# Side-chain substitutions in a minibinder against a Flavobacterium lipocalin-like protein

The starting design is a 69-residue minibinder that rests its second and third helices, and the loop between them, against strands and loops of a lipocalin-like domain-containing protein from Flavobacterium.

Target sequence: MKNFIPRIISVFFLLSSVHFYCQEKTNDCKEIYGKWKTYYMQLPFGIDSKDKSETWVFNENGTLTVDEKMSRYTLDEDCSKFTIEGDLNFFSIKITGDTLFMSKRVLPHESYIFRLKRN

Starting binder sequence: SEELFEELFEELVRGNYFSEADLRKIRRLAREIVRGTLKYGPSSGSPEQIRELIRNAIASVIEDHKEQQ

The predicted pose of the binder on its target:
């Protein structure tokens, strides 16, 4: 056995320490909660998108409203993905300022892409 | 549009040998894509344009599945 194991253990220990430090921050899923309005959407396969303004409401109680349709949703532990109950594919998310970026990959090279502004 | 989807789906899977599990997966994914495209796509397409949209979505899912085999 080469001396690779001690280095892996050391890196693993350091990562655990960093992870503990980050857990003390308010790094929860609060940023997604609230109202967001779609202002940009791109469809897969070069299909012309119809500009459609939708209001998305993410509630802390695990409900999600899109215009008037309510669904249940689940965020992952690092709040980088959510799944709507019954959907096959998840949404990947990123929040920058007042903008929510969402994408839903449906094929290896095809996604729905949404950009929403905080309302 | 559900009847049209099933008509086109059966037409496009004919001649291919998919397992029941693969057919179930292909159907679910294709149905999700079609629903999303009809919801967000052109709102005034002709019946023939809608038919081709559904056909192209199903065919793309089938082709992607075969490429992953």
């Amino acid at each position: 056995m080469k001396n690779f194991i001690p280095r892996i253990i050391s890196v693993f220990f350091l990562l655990s320490s960093v992870h503990f430090y980050c857990q003390e921050k308010t790094n929860d899923c609060k940023e997604i909660y609230g109202k967001w309005k779609t202002y940009y959407m791109q469809l897969p396969f070069g299909i012309d998108s119809k500009d459609k303004s939708e209001t998305w409401v993410f509630n802390e109680n695990g409900t999600l409203t899109v215009d008037e349709k309510m669904s249940r949703y689940t965020l992952d532990e690092d709040c980088s993905k959510f799944t709507i109950e019954g959907d096959l594919n998840f949404f990947s998310i990123k929040i920058t300022g007042d903008t929510l970026f969402m994408s839903k990959r449906v094929l290896p090279h095809e996604s729905y892409i949404f950009r929403l502004k905080r309302n | 549009s559900e009847e049209l989807f099933e008509e086109l789906f059966e037409e496009l899977v004919r001649g291919n040998y998919f397992s029941e599990a693969d057919l179930r997966k292909i159907r679910r994914l294709a149905r999700e894509i079609v629903r999303g495209t009809l919801k967000y796509g052109p709102s005034s397409g002709s019946p023939e344009q809608i038919r081709e949209l559904i056909r192209n979505a199903i065919a793309s899912v089938i082709e992607d599945h075969k490429e992953q085999q």

On binder helix 2, L29 and I33 meet the hydrophobic patch at target V106 and L107, while Y40 lies against target M41, L43 and F114 and hydrogen-bonds to target E54. Helix 3 reaches target F45, L107 and P108.

All structures and binding effects here are computed predictions, not measurements. Each variant is made from and compared with the reference, the best design so far. Residues not marked as the target's belong to the binder.

## 1. D64→E

D64, on helix 3, rests against target L107 and P108. Lengthening it is predicted to leave binding about the same, and the starting design remains the reference. E64 keeps both the negative charge and the contact with target L107, which may explain the tolerance.

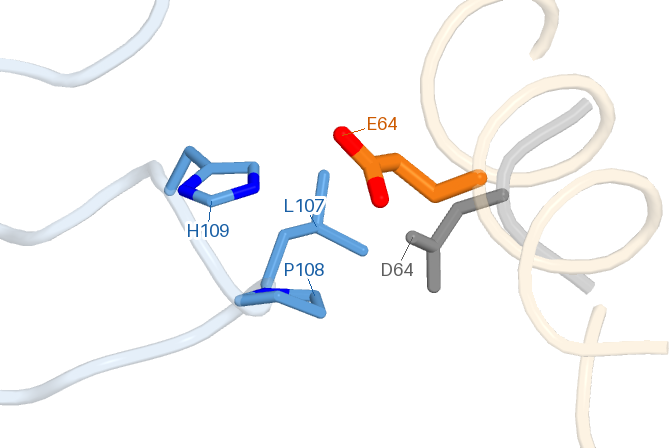
D64→E beside target L107, P108 and H109, with the old side chain gray, the new one orange and target residues blue. Only one of the repeated predictions is pictured each time, with dashes for its possible hydrogen bonds; the description keeps to bonds found in a majority of the models.

## 2. E32→H/I33→V/G41→N

On helix 2, E32 forms a salt bridge with target K104 and a hydrogen bond with target N89, but lies near the like-charged target D87. I33 contacts target V106 and L107, and loop residue G41 grazes target L43, D48 and K50.

The variant underperforms in silico and is dropped. It cannot be placed reliably on the target, so contacts offer no explanation.

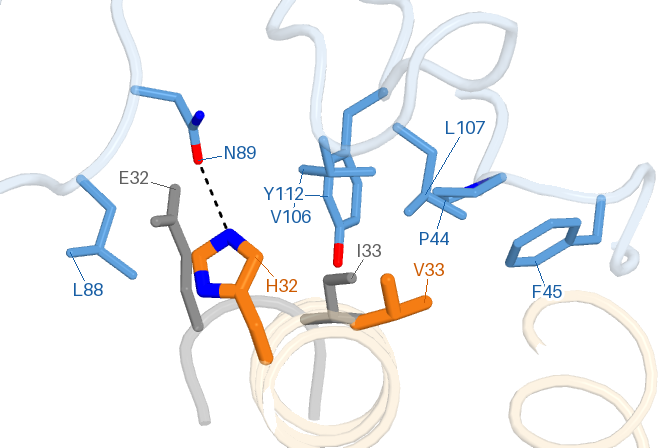
E32→H/I33→V with nearby target residues, including N89, V106 and L107.

## 3. E32→D/T37→I/G41→E

E32 sits among target D87, N89 and K104, and G41 makes only glancing contacts. T37, on helix 2, touches target I47 and hydrogen-bonds to target Y112.

This combination is predicted to boost binding greatly and becomes the reference. D32 meets target L88, I37 and the unchanged A57 reach target F45, and E41 lies against target L43 and I47. Fuller hydrophobic coverage and less repulsion from target D87 may outweigh the lost polar bonds, though no substitution can be credited alone.

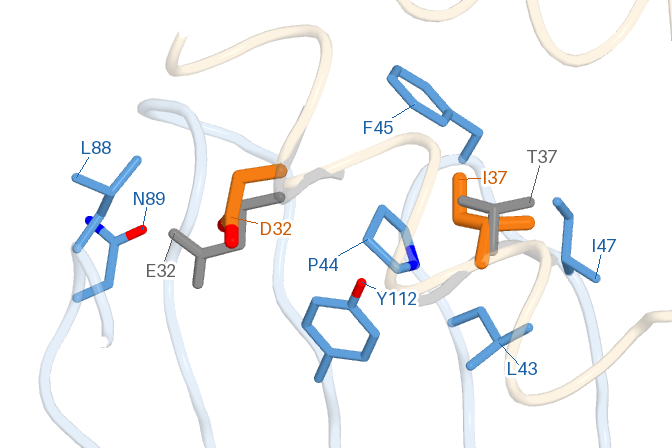
E32→D/T37→I with target residues including F45, I47, L88 and Y112.

## 4. I33→W/Y40→F/E41→F

I33 covers target V106 and L107, Y40 hydrogen-bonds to target E54, and E41 contacts target L43 and I47. The aromatic replacements are predicted to impair binding severely and are discarded. No dependable binding arrangement emerges. Crowding by tryptophan or loss of the tyrosine hydroxyl could contribute.

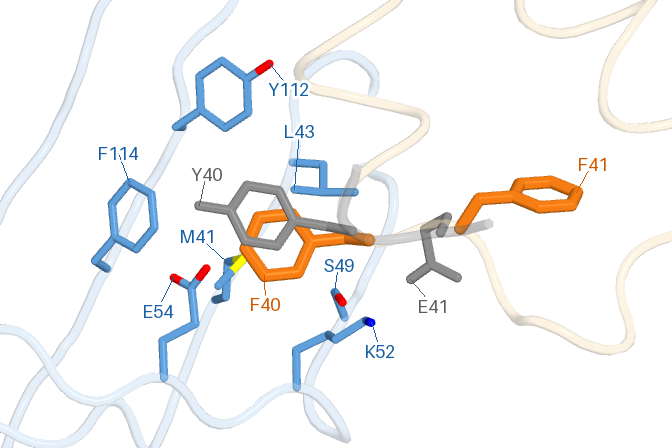
Y40→F/E41→F, overlaid on the reference pose, near target M41, L43 and E54.

## 5. L29→A/I37→N/L53→M

L29 now only skims target L88, N89, V106 and L107. I37 contacts target F45, and L53, on helix 3, contacts target I47.

The variant underperforms by a wide margin in silico, so the reference stands. N37 hydrogen-bonds to target Y112 but leaves target F45, M53 finds no stable partner, and V61 loses target L107. Reduced hydrophobic contact is the likely cost.

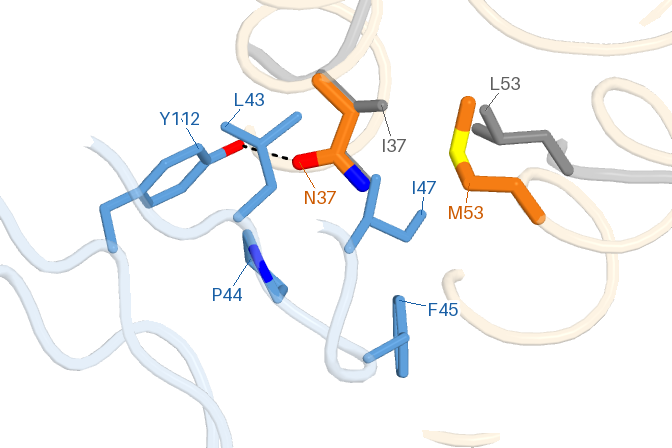
I37→N/L53→M near target F45, I47 and Y112.

## 6. D32→E/I37→V/Y40→F

D32 touches target L88, I37 touches target F45, and the Y40 hydroxyl is a hydrogen-bond partner for target E54. These substitutions are predicted to diminish binding sharply and are not kept.

E32 retains target L88, V37 contacts target P44, and F40 reaches target W56, Y112 and F114. Target E54 loses both its hydrogen bond from position 40 and its salt bridge with binder K39, a loss the new aromatic contacts may not offset.

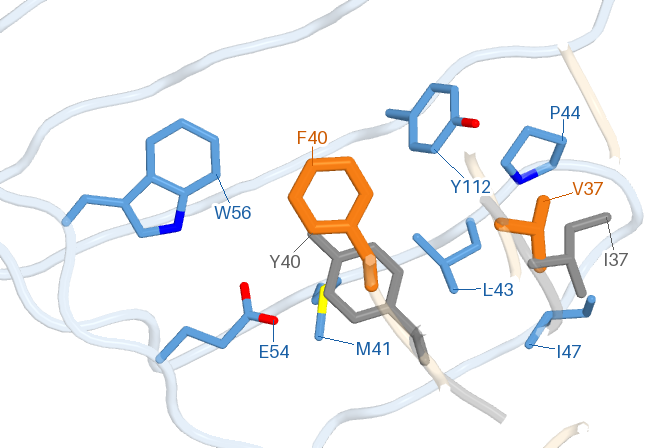
I37→V/Y40→F with target residues including P44, E54, W56 and Y112.

## 7. L29→Q

L29, on helix 2, makes only faint contact around target V106. Glutamine is predicted to improve binding and enters the reference. Q29 hydrogen-bonds to the backbone of target V106, suggesting that a polar backbone group in this hydrophobic patch is better served by an amide than by a loosely fitted leucine.

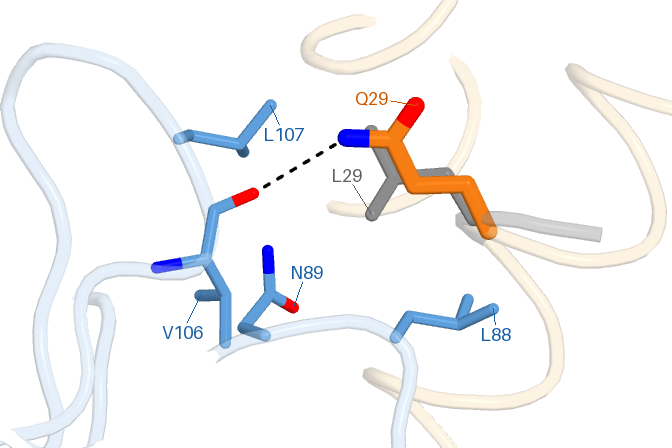
L29→Q beside target L88, N89, V106 and L107.

## 8. R28→M/G36→V/S60→V

On helix 2, R28 leans on target L88 and G36 grazes target Y112. S60, on helix 3, meets target F45. In silico the variant underperforms heavily, and it is set aside. Its placement is uncertain, although valine may be too bulky for the space glycine occupies.

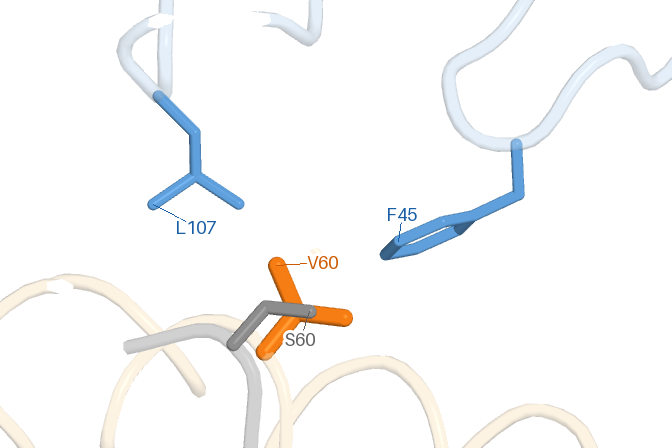
S60→V beside target F45 and L107.

## 9. G36→Q/N56→D/A57→T

G36 lies near target Y112, while on helix 3 N56 brushes target F45 and A57 rests against it. The substitutions are predicted to impair binding greatly, leaving the reference unchanged. The modelled complex is unreliable. A need for glycine at position 36 would fit this variant and the previous one, but neither isolates it.

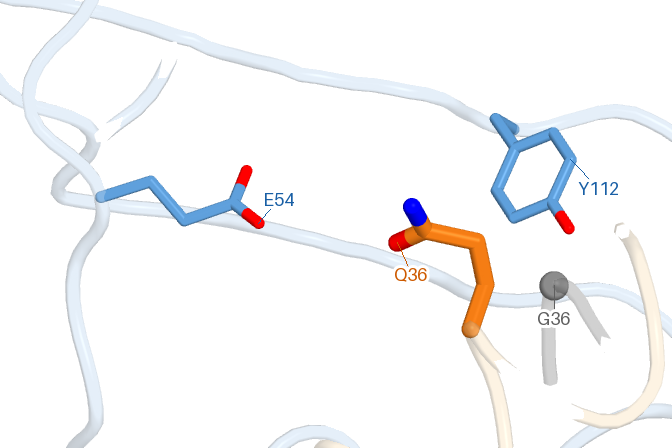
G36→Q beside target E54 and Y112.

## 10. R28→L/N56→K/D64→Y

R28 contacts target L88, N56 skims target F45, and D64 meets target L107 and P108. This set is predicted to diminish binding and is not adopted.

K56 engages target F45 and Y64 keeps the aspartate's partners. However, L28 retains little contact with target L88, and D32 approaches the like-charged target D87. These helix 2 changes may account for the decline.

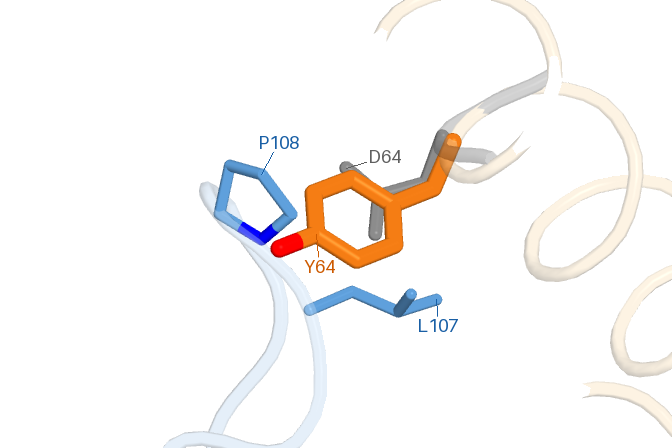
D64→Y beside target L107 and P108.

## 11. D64→E

In the current reference, D64 still lies against target L107 and P108. Glutamate, roughly neutral in variant 1, now underperforms in silico, so aspartate stays. E64 touches the same residues, and the contacts do not explain the difference.

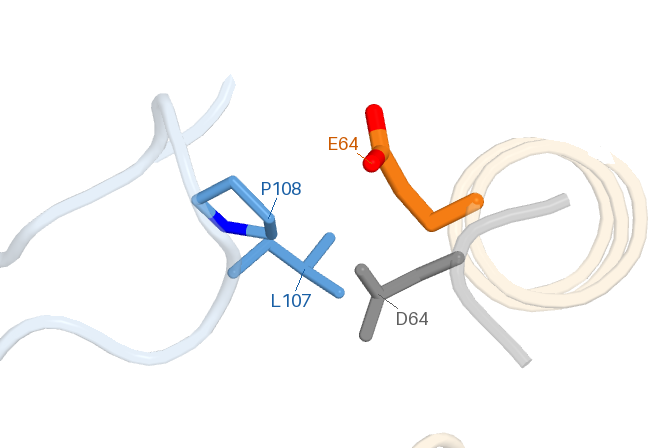
D64→E beside target L107 and P108.

## 12. R28→P/A57→N/S60→D

R28 rests on target L88, and A57 and S60 both contact target F45. The trio is predicted to impair binding severely and is rejected. No well-defined complex results. Proline may distort helix 2, and the amide and carboxylate may be poor neighbours for the target's phenyl ring.

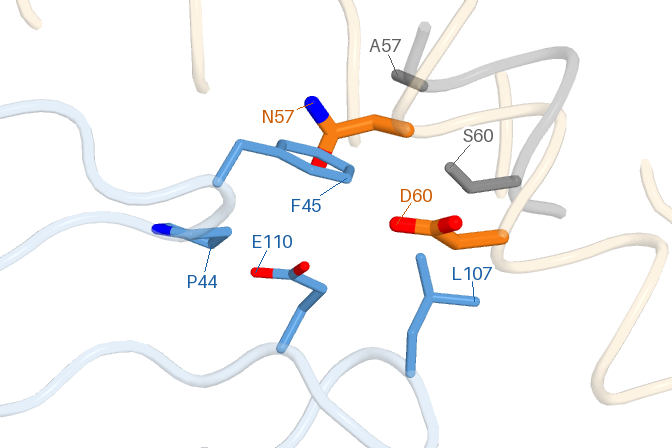
A57→N/S60→D, overlaid on the reference pose, near target P44, F45, L107 and E110.

## 13. S44→Y

Loop residue S44 has no consistent contact with the target. The tyrosine variant outperforms the reference in silico and replaces it. Y44 reaches target I47, while E41 gains a hydrogen bond to target S49 and L53 meets target F45. The larger ring probably extends the interface to hydrophobic surface that serine cannot reach.

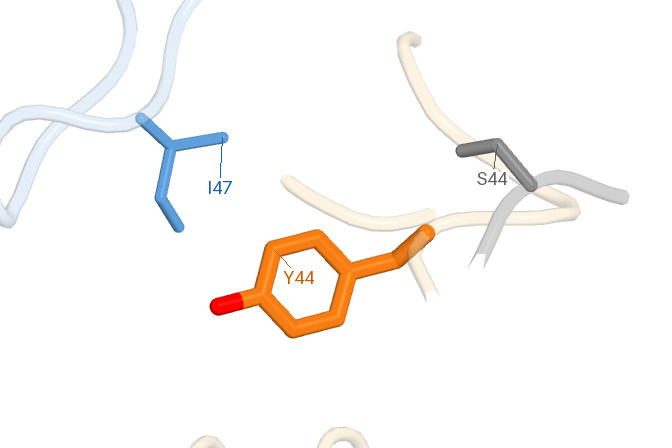
S44→Y beside target I47.

## 14. N56→K/A57→I/D64→Y

Along helix 3, N56 grazes target F45, A57 contacts it, and D64 touches target P108. Together the substitutions are predicted to improve binding, and all are carried forward.

K56 and I57 lie against target F45, and Y64 spans target L107 and P108. L53 shifts to target I47 and V61 meets target L107, although I37 loses target F45 and its backbone hydrogen bond to target Y112. Broader helix 3 packing is the likely benefit. Variant 10 shares N56→K/D64→Y, so the reversal could reflect I57, the retained R28 or the presence of Y44.

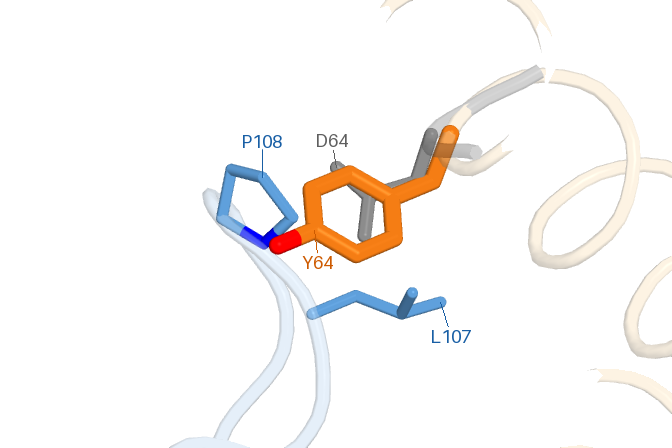
D64→Y with target L107 and P108.

## 15. D32→T/K56→F/S60→L

D32 contacts target L88, while K56 and S60 border target F45. The variant underperforms greatly in silico and is discarded.

F56 and L60 still meet target F45, but T32 leaves target L88. The hydrogen bond from E41 to target S49 disappears, as do the contacts of I37 with target P44 and L53 with target I47. Extra bulk around target F45 may displace neighbouring parts of the interface.

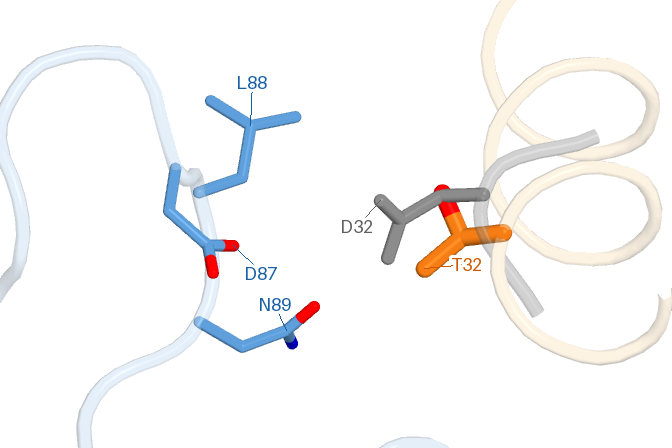
D32→T beside target D87, L88 and N89.

## 16. K39→L/K56→S/I57→L

K39, on helix 2, lightly touches target K52 and E54, while K56 and I57 contact target F45. The substitutions are predicted to diminish binding sharply, and the reference holds. L57 keeps target F45, but S56 loses it and L39 only grazes target K52. Less coverage of that ring and removal of a positive charge near target E54 may both contribute.

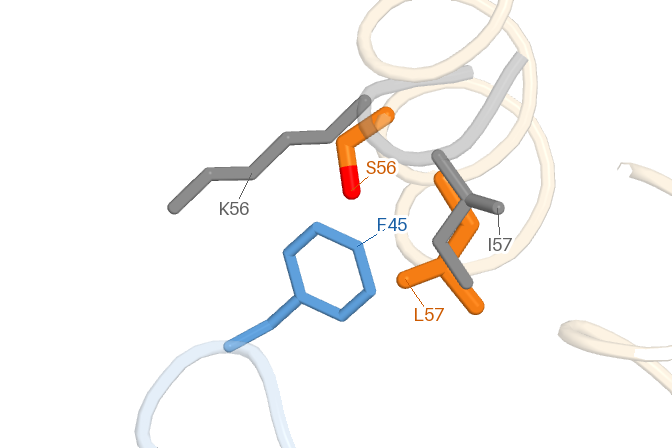
K56→S/I57→L beside target F45.

## The final design and the target's preferences

The best design is variant 14, which carries L29→Q/E32→D/T37→I/G41→E/S44→Y/N56→K/A57→I/D64→Y. It far outperforms the starting design in silico, and its interface is predicted with confidence.

Final binder sequence: SEELFEELFEELVRGNYFSEADLRKIRRQARDIVRGILKYEPSYGSPEQIRELIRKIIASVIEYHKEQQ

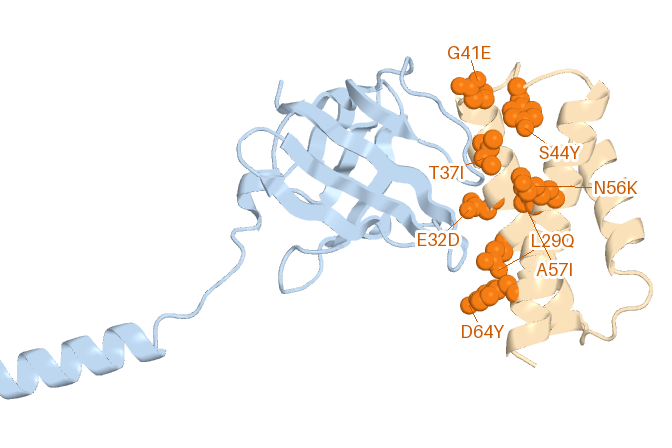
The final complex, with the target pale blue, the binder pale orange and side chains that differ from the start as orange spheres.

The predictions favor a binder that covers the target's hydrophobic loop from L43 to I47. Binder K56, I57 and a small S60 surround target F45, while hydrophobic I37, Y44 and L53 meet target I47. The patch from target V106 to P108 takes I33, V61 and Y64, and target L88 is flanked by R28 and D32.

They also favor well-placed polar groups: an amide at position 29 for the backbone of target V106, tyrosine at 40 for target E54, and glutamate at 41 for target S49. Only Q29 and Y44 show predicted gains as single substitutions, so the other preferences are less certain.

The predictions argue against glutamate at position 64 once the interface has been remodelled. On the evidence of combined substitutions, they also disfavor removing the Y40 hydroxyl, enlarging G36, replacing R28, I33 or S60, and putting short polar side chains in place of I37, K56 or I57.